# Editing a minibinder against a bacterial DUF6908 protein

How can a small protein cover a greasy surface while also satisfying the charged and polar groups around it? That is the problem at this site on a bacterial DUF6908 domain-containing protein, where helices and strands present both kinds of side chain. All structures and outcomes here are computed, with each edit's effect judged from a predicted interface and never measured.

Target: MMKLYQAFATDLNQLLNSARAVRITVPGYMPLSVEEIGSSGDGYRLVSLCHYGEQNGDLMRDPDIVFLFHNLPDGAAAEPVSFRNDYLGIVQEVYRYDETGRRTHVVPSLKQELKEFARAWLATLREQGFFARTAVREILSP

Starting binder, 63 residues: MLDEEDLKKLKKILQKYKKKLRKIKKQGKKNKKASKEIRYLGMIIFQLIFAIDSNKRKWVPLD

Predicted structure:
Amino acid sequence: MMKLYQAFATDLNQLLNSARAVRITVPGYMPLSVEEIGSSGDGYRLVSLCHYGEQNGDLMRDPDIVFLFHNLPDGAAAEPVSFRNDYLGIVQEVYRYDETGRRTHVVPSLKQELKEFARAWLATLREQGFFARTAVREILSP
Amino acid sequence: MLDEEDLKKLKKILQKYKKKLRKIKKQGKKNKKASKEIRYLGMIIFQLIFAIDSNKRKWVPLD
Repeated sequence: MMKLYQAFATDLNQLLNSARAVRITVPGYMPLSVEEIGSSGDGYRLVSLCHYGEQNGDLMRDPDIVFLFHNLPDGAAAEPVSFRNDYLGIVQEVYRYDETGRRTHVVPSLKQELKEFARAWLATLREQGFFARTAVREILSP
Repeated sequence: MLDEEDLKKLKKILQKYKKKLRKIKKQGKKNKKASKEIRYLGMIIFQLIFAIDSNKRKWVPLD
């Protein structure tokens, strides 16, 4: 579990490459955005990994997975905590928070399934060339 | 949370993509375009199964 979340953090930090938001383009695939988008209800850094399509001029997330970063003694770890697909009309959250920002509930099956999806997706992105030096990178926020 | 109509719609879409994937695999094409489409369909199918199973998921309190 922790090794997988640490691998996610390594991959996301590699894609960001010290920027706070980037867009990465590989010919033949949807553009990929990696963006810091704020903090969770309990104050942890959130980073979005998102493929964008387009429908009638509107940007469509296909999909968007948000990762929550943990600060561990032995390094950063990133846990996938939400899933969104605008074409399918789906938004799903792993955690529920109260009005003070405290986590109150988890969906254990979603937590497990989403990490399996995130692992497969990041492996696919690597095979497609999104981590390669030849990918076109645009810094959206330094 | 999906209602019954949305769930039926997603299951129909899932079956369409499953049939499409089986057809491409039976054609036996091993070029770059076919590999790309197989991977794309696999990711969509995964997302659809993922969404369909959402109605069976349970919130568990954190202590």

Each variant is built from, and compared with, the best design so far.

## R57I/W59V

What happens when two long side chains in the binder's tail loop become short and branched?

Result: The pair is expected to hurt. Arg57 formed a salt bridge with target Glu113 and a hydrogen bond with Gln92, while Trp59 lay across the target's strands. Isoleucine cannot make those polar links, but the variant has no reliable placement, and the edits cannot be separated.

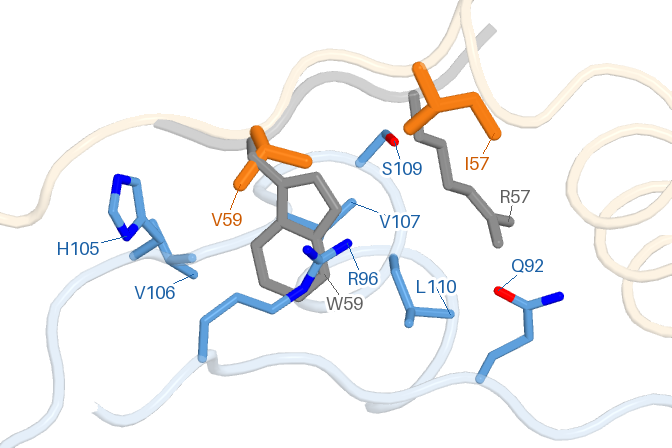
R57I/W59V near target Gln92, Arg96 and Val107, with old side chains gray, new ones orange and target residues blue. Each close-up shows one of several predicted models, with close polar atoms joined by dashes; only those that persist from model to model count as bonds in the text.

## M43L/L62I

How do hydrophobic swaps in the second helix and tail fare?

Result: They are expected to help, and both are kept. Leu43 retains methionine's contacts with target Phe117 and Trp121, adding Ala120 and Thr124. Ile62 preserves the backbone hydrogen bond to target Thr104 and also reaches Tyr95. Either may improve the fit.

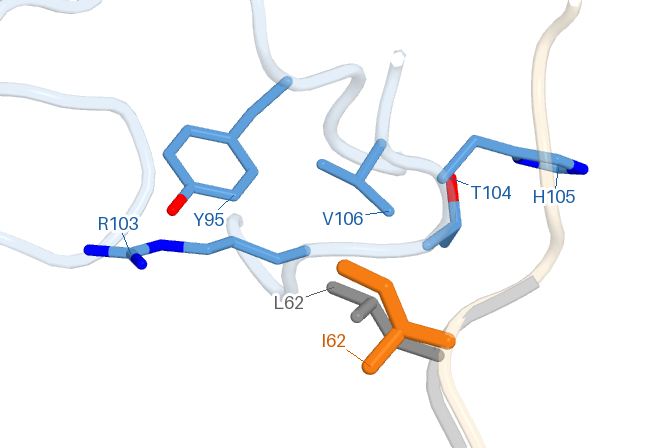
L62I beside target Tyr95, Thr104 and His105.

## W59P

What does proline do in place of the tail's tryptophan?

Result: This edit is expected to help and is carried forward. Pro59 still meets target Arg96, His105 and Val107, but gives up Val94, Tyr95 and Val106. Lost contacts cannot explain a gain; perhaps proline holds the loop in a suitable shape.

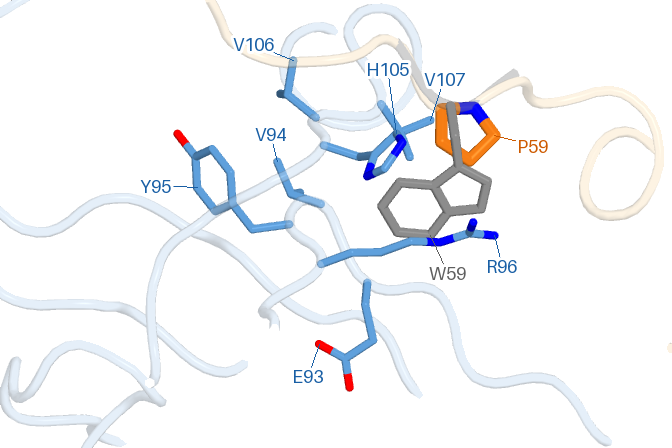
W59P with target Tyr95, Arg96, His105 and Val107.

## K36D

Does reversing a charge on the second helix matter?

Result: Little change is expected, so Lys36 stays. Asp36 loses lysine's contact with target Glu127, and binder Arg39 loses its salt bridge to that residue. These links appear dispensable here.

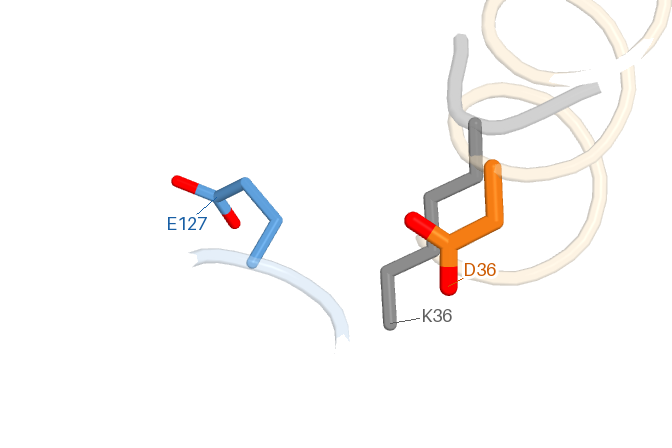
K36D near target Glu127.

## L2I/R57N/V60I

What follows from two isoleucines and an asparagine in the terminal loops?

Result: The combination is expected to hurt badly. Asn57 hydrogen-bonds to target Ser109 but loses arginine's links to Gln92, Val107, Leu110 and Glu113, a plausible cause. Ile60 keeps its backbone bond to target Val106, while Ile2 only grazes target Ile90.

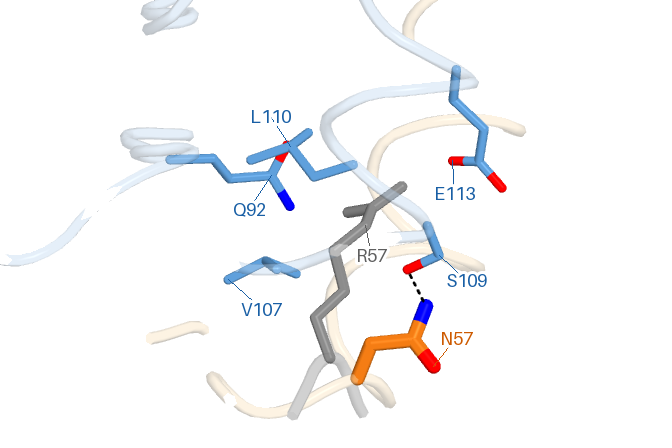
R57N with target Gln92, Ser109 and Glu113.

## L43S/Q47R

How does the second helix take a serine and an arginine?

Result: These edits are expected to hurt severely, leaving the binder's position uncertain. Leu43 covered target Phe117 and Trp121; Gln47 sat against Pro63, Phe83 and Phe117 and hydrogen-bonded to Asn85. Serine probably covers too little, and arginine may bury a charge.

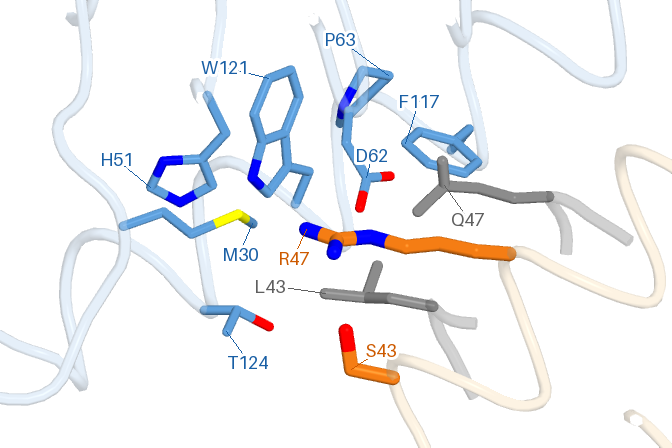
L43S/Q47R near target Pro63, Phe117 and Trp121.

## S54A/P61I

What about alanine in the second helix and isoleucine in the tail?

Result: The pair is expected to make little difference and is dropped. Position 54 remains marginal, brushing target Gln92, and Ile61 rests against target His105 as proline did.

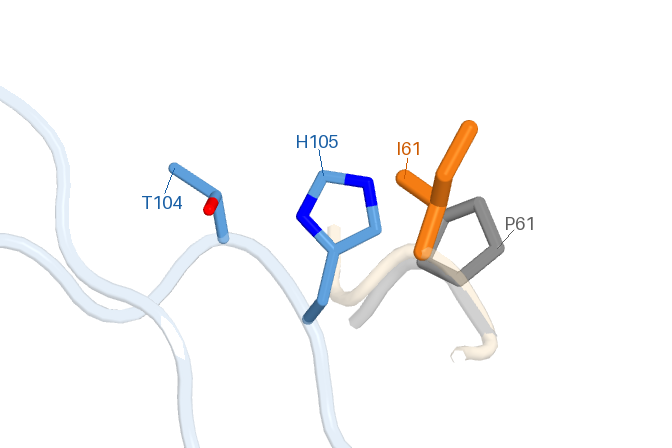
P61I beside target Thr104 and His105.

## L2I/L10S/Y40E

What comes of two edits near the N-terminus and a glutamate in the second helix?

Result: Together they are expected to help, and all are adopted. Tyr40 had no stable partner, whereas Glu40 hydrogen-bonds to target Tyr29 and Gln128; binder Lys36 now bonds to Tyr29 too. Ile2 and Ser10 merely skim target Leu88, so the polar network is the likeliest, though unisolated, cause.

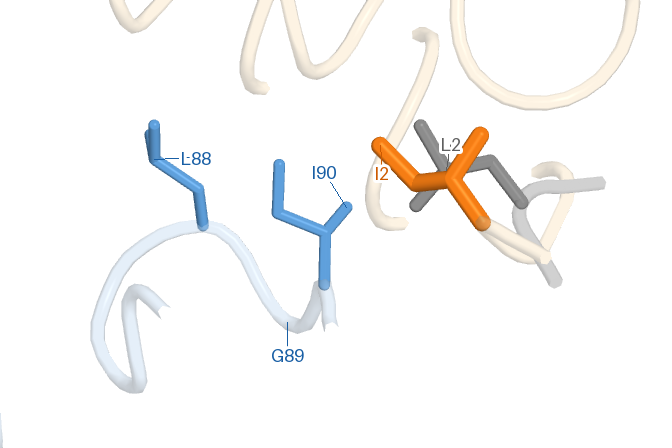
L2I near target Leu88, Gly89 and Ile90.

## R57T/V60L

How does the tail respond to threonine and leucine?

Result: The variant is expected to hurt greatly and has no dependable pose. Threonine cannot replace Arg57's salt bridge to target Glu113. Val60 bonded through its backbone to target Val106 and touched Pro108; leucine may suit this strand-like pairing less well.

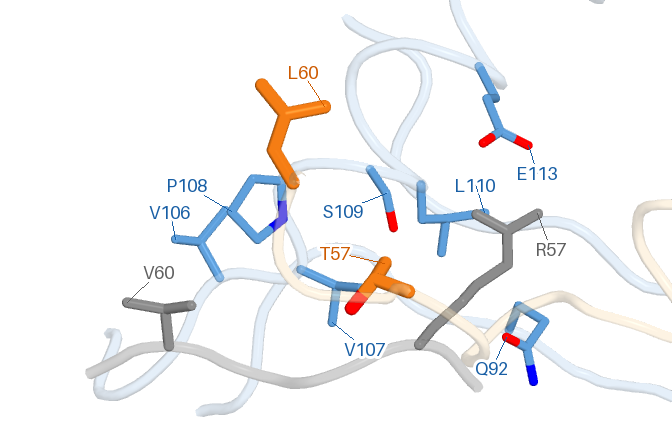
R57T/V60L laid onto the earlier design's pose, near target Val106, Pro108 and Glu113.

## V60L/P61D

And if that leucine comes with a neighboring aspartate?

Result: This too is expected to hurt greatly, and the placement is again unresolved. Arg57 is intact, which raises suspicion of Leu60. However, Asp61 also replaces the ring that lay against target His105, so neither edit is isolated.

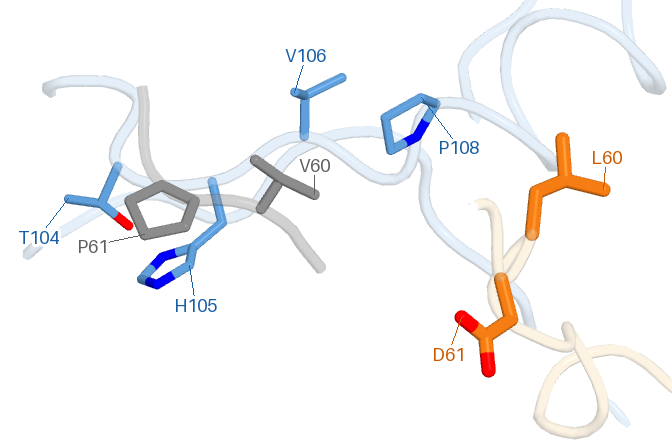
V60L/P61D laid onto the earlier design's pose, beside target His105, Val106 and Pro108.

## D6F/A51V

What does extra hydrophobic bulk on both helices do?

Result: It is expected to hurt. Phe6 meets target Leu88 more fully than aspartate did, and Val51 keeps alanine's partners, Leu88 and Ile90. The contacts offer no explanation, though valine generally suits helices less well.

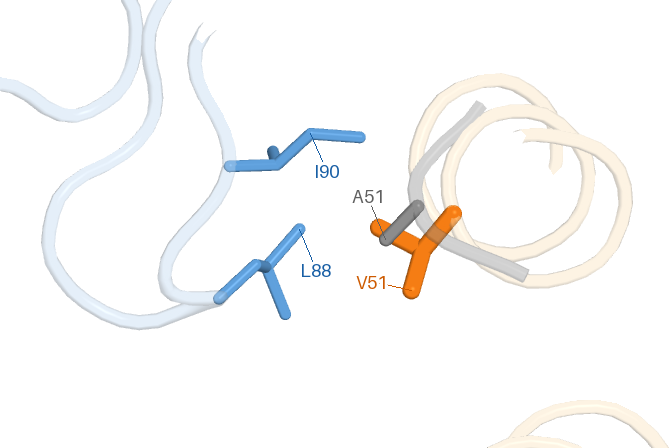
A51V with target Leu88 and Ile90.

## F50L/I62N

How do leucine in the second helix and asparagine in the tail fare?

Result: They are expected to hurt substantially, and no trustworthy pose emerges. Phe50 nestled among target Phe83, Glu113, Leu114 and Phe117, while Ile62 lay along Arg103 through Val106. Either a changed shape at 50 or polarity at 62 could be responsible.

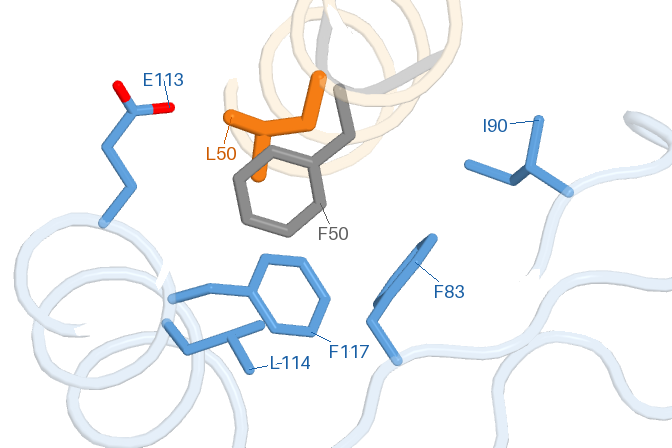
F50L laid onto the earlier design's pose, among target Phe83, Leu114 and Phe117.

## K9L/L43A

What happens with leucine in the first helix and alanine in the second?

Result: The edits are expected to hurt sharply, with the binder no longer reliably placed. Lys9 had no lasting target contact, so suspicion falls on position 43. Like serine, alanine is probably too short to cover target Phe117 and Trp121.

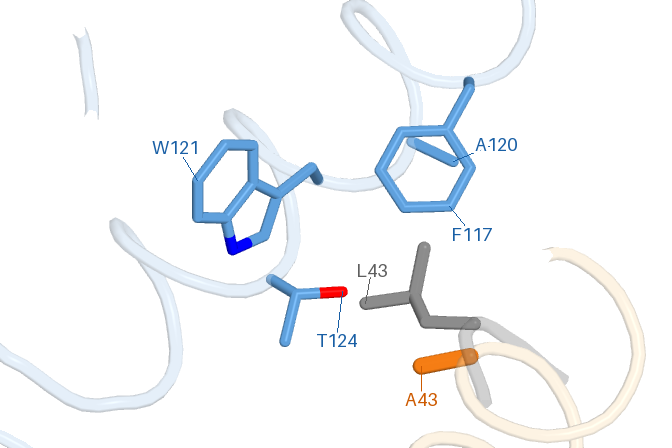
L43A near target Phe117, Ala120, Trp121 and Thr124.

## M1Q/R57N/V60I

What if the R57N/V60I pair comes with an N-terminal glutamine?

Result: This variant is expected to hurt. Asn57 hydrogen-bonds to target Gln92 and Ser109 but lacks the Glu113 salt bridge and Leu110 contact. Gln1 stays peripheral and Ile60 preserves valine's contacts, which points toward the missing arginine.

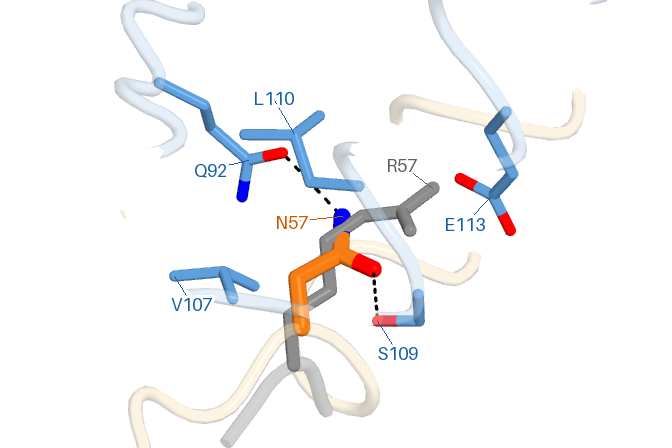
R57N with target Gln92, Ser109, Leu110 and Glu113.

## K9R/F50I

How do arginine in the first helix and isoleucine in the second fare?

Result: Both are kept, as the pair is expected to help. Unlike lysine, Arg9 hydrogen-bonds to the backbone of target Tyr87. Ile50 loses target Leu114 but retains Phe83, Glu113 and Phe117. Whichever edit drives the gain, position 50 need not be aromatic.

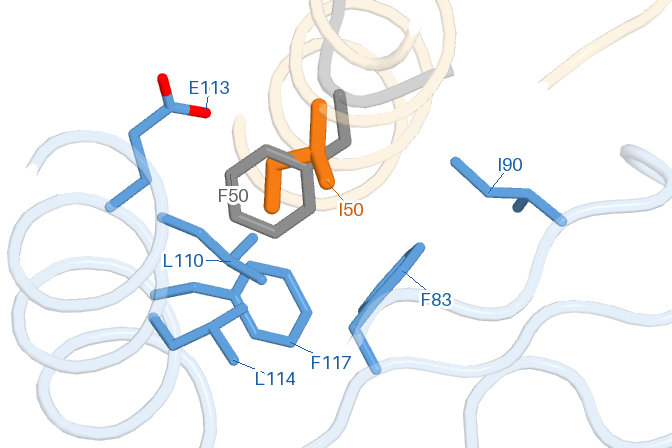
F50I among target Phe83, Glu113, Leu114 and Phe117.

## M1Q/I13L/D53N

What follows from two new amides and a leucine in the first helix?

Result: The set is expected to help and is retained. Asp53 sat near target Glu113, like charge against like, whereas neutral Asn53 hydrogen-bonds to it. That relief probably matters most, since Gln1 hardly reaches the target and Leu13 makes no steady contact.

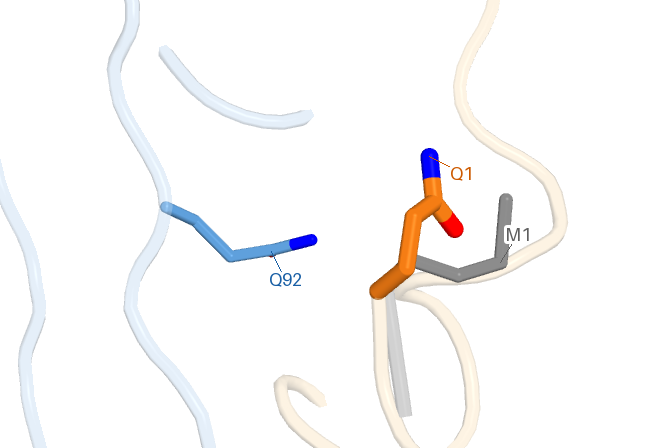
M1Q near target Gln92.

## E40S/L48F/P61F

What do a serine and two phenylalanines bring?

Result: They are expected to hurt. Ser40 loses glutamate's hydrogen bonds to target Tyr29 and Gln128, and binder Lys36 loses both partners too, a likely cost. Phe48 and Phe61 simply keep the existing contacts with target Leu88 and His105, respectively.

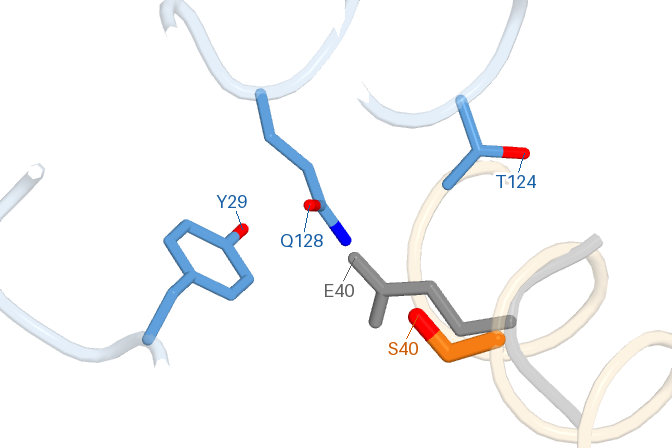
E40S near target Tyr29, Thr124 and Gln128.

## What this target wants

The best design overall is the M1Q/I13L/D53N variant, which also carries M43L/L62I, W59P, L2I/L10S/Y40E and K9R/F50I. Its interface is confidently modelled and predicted to be far better than the starting one.

Final binder: QIDEEDLKRSKKLLQKYKKKLRKIKKQGKKNKKASKEIRELGLIIFQLIIAINSNKRKPVPID

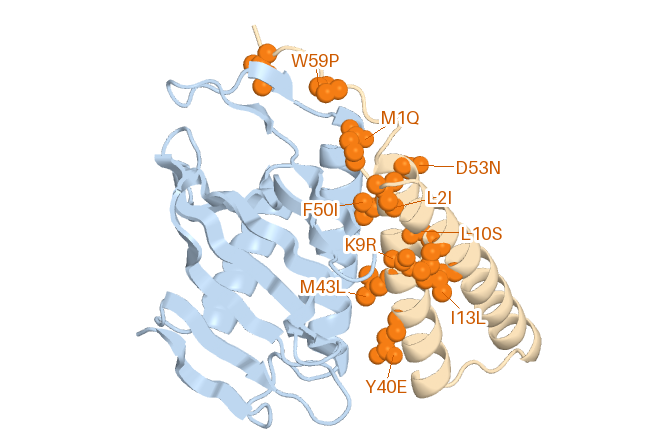
The final complex, with the target pale blue, the binder pale orange and side chains that differ from the start as orange spheres.

The predictions favor a second helix that covers the target's Phe83, Phe117 and Trp121 patch, using binder Leu43, Phe46 and Ile50, with Gln47 bonding to target Asn85. Around it they favor matched polar groups: binder Arg57 and neutral Asn53 for target Glu113, Glu40 for Tyr29 and Gln128, and Arg9 for the Tyr87 backbone. In the tail they favor Pro59, followed by branched hydrophobic residues at 60 and 62 whose backbones pair with target Val106 and Thr104.

They caution against small residues at 43, replacing Arg57, leucine at 60 and negative charge beside target Glu113, and they show no reward for added bulk near target Leu88. Most of these preferences are inferred from edits made together.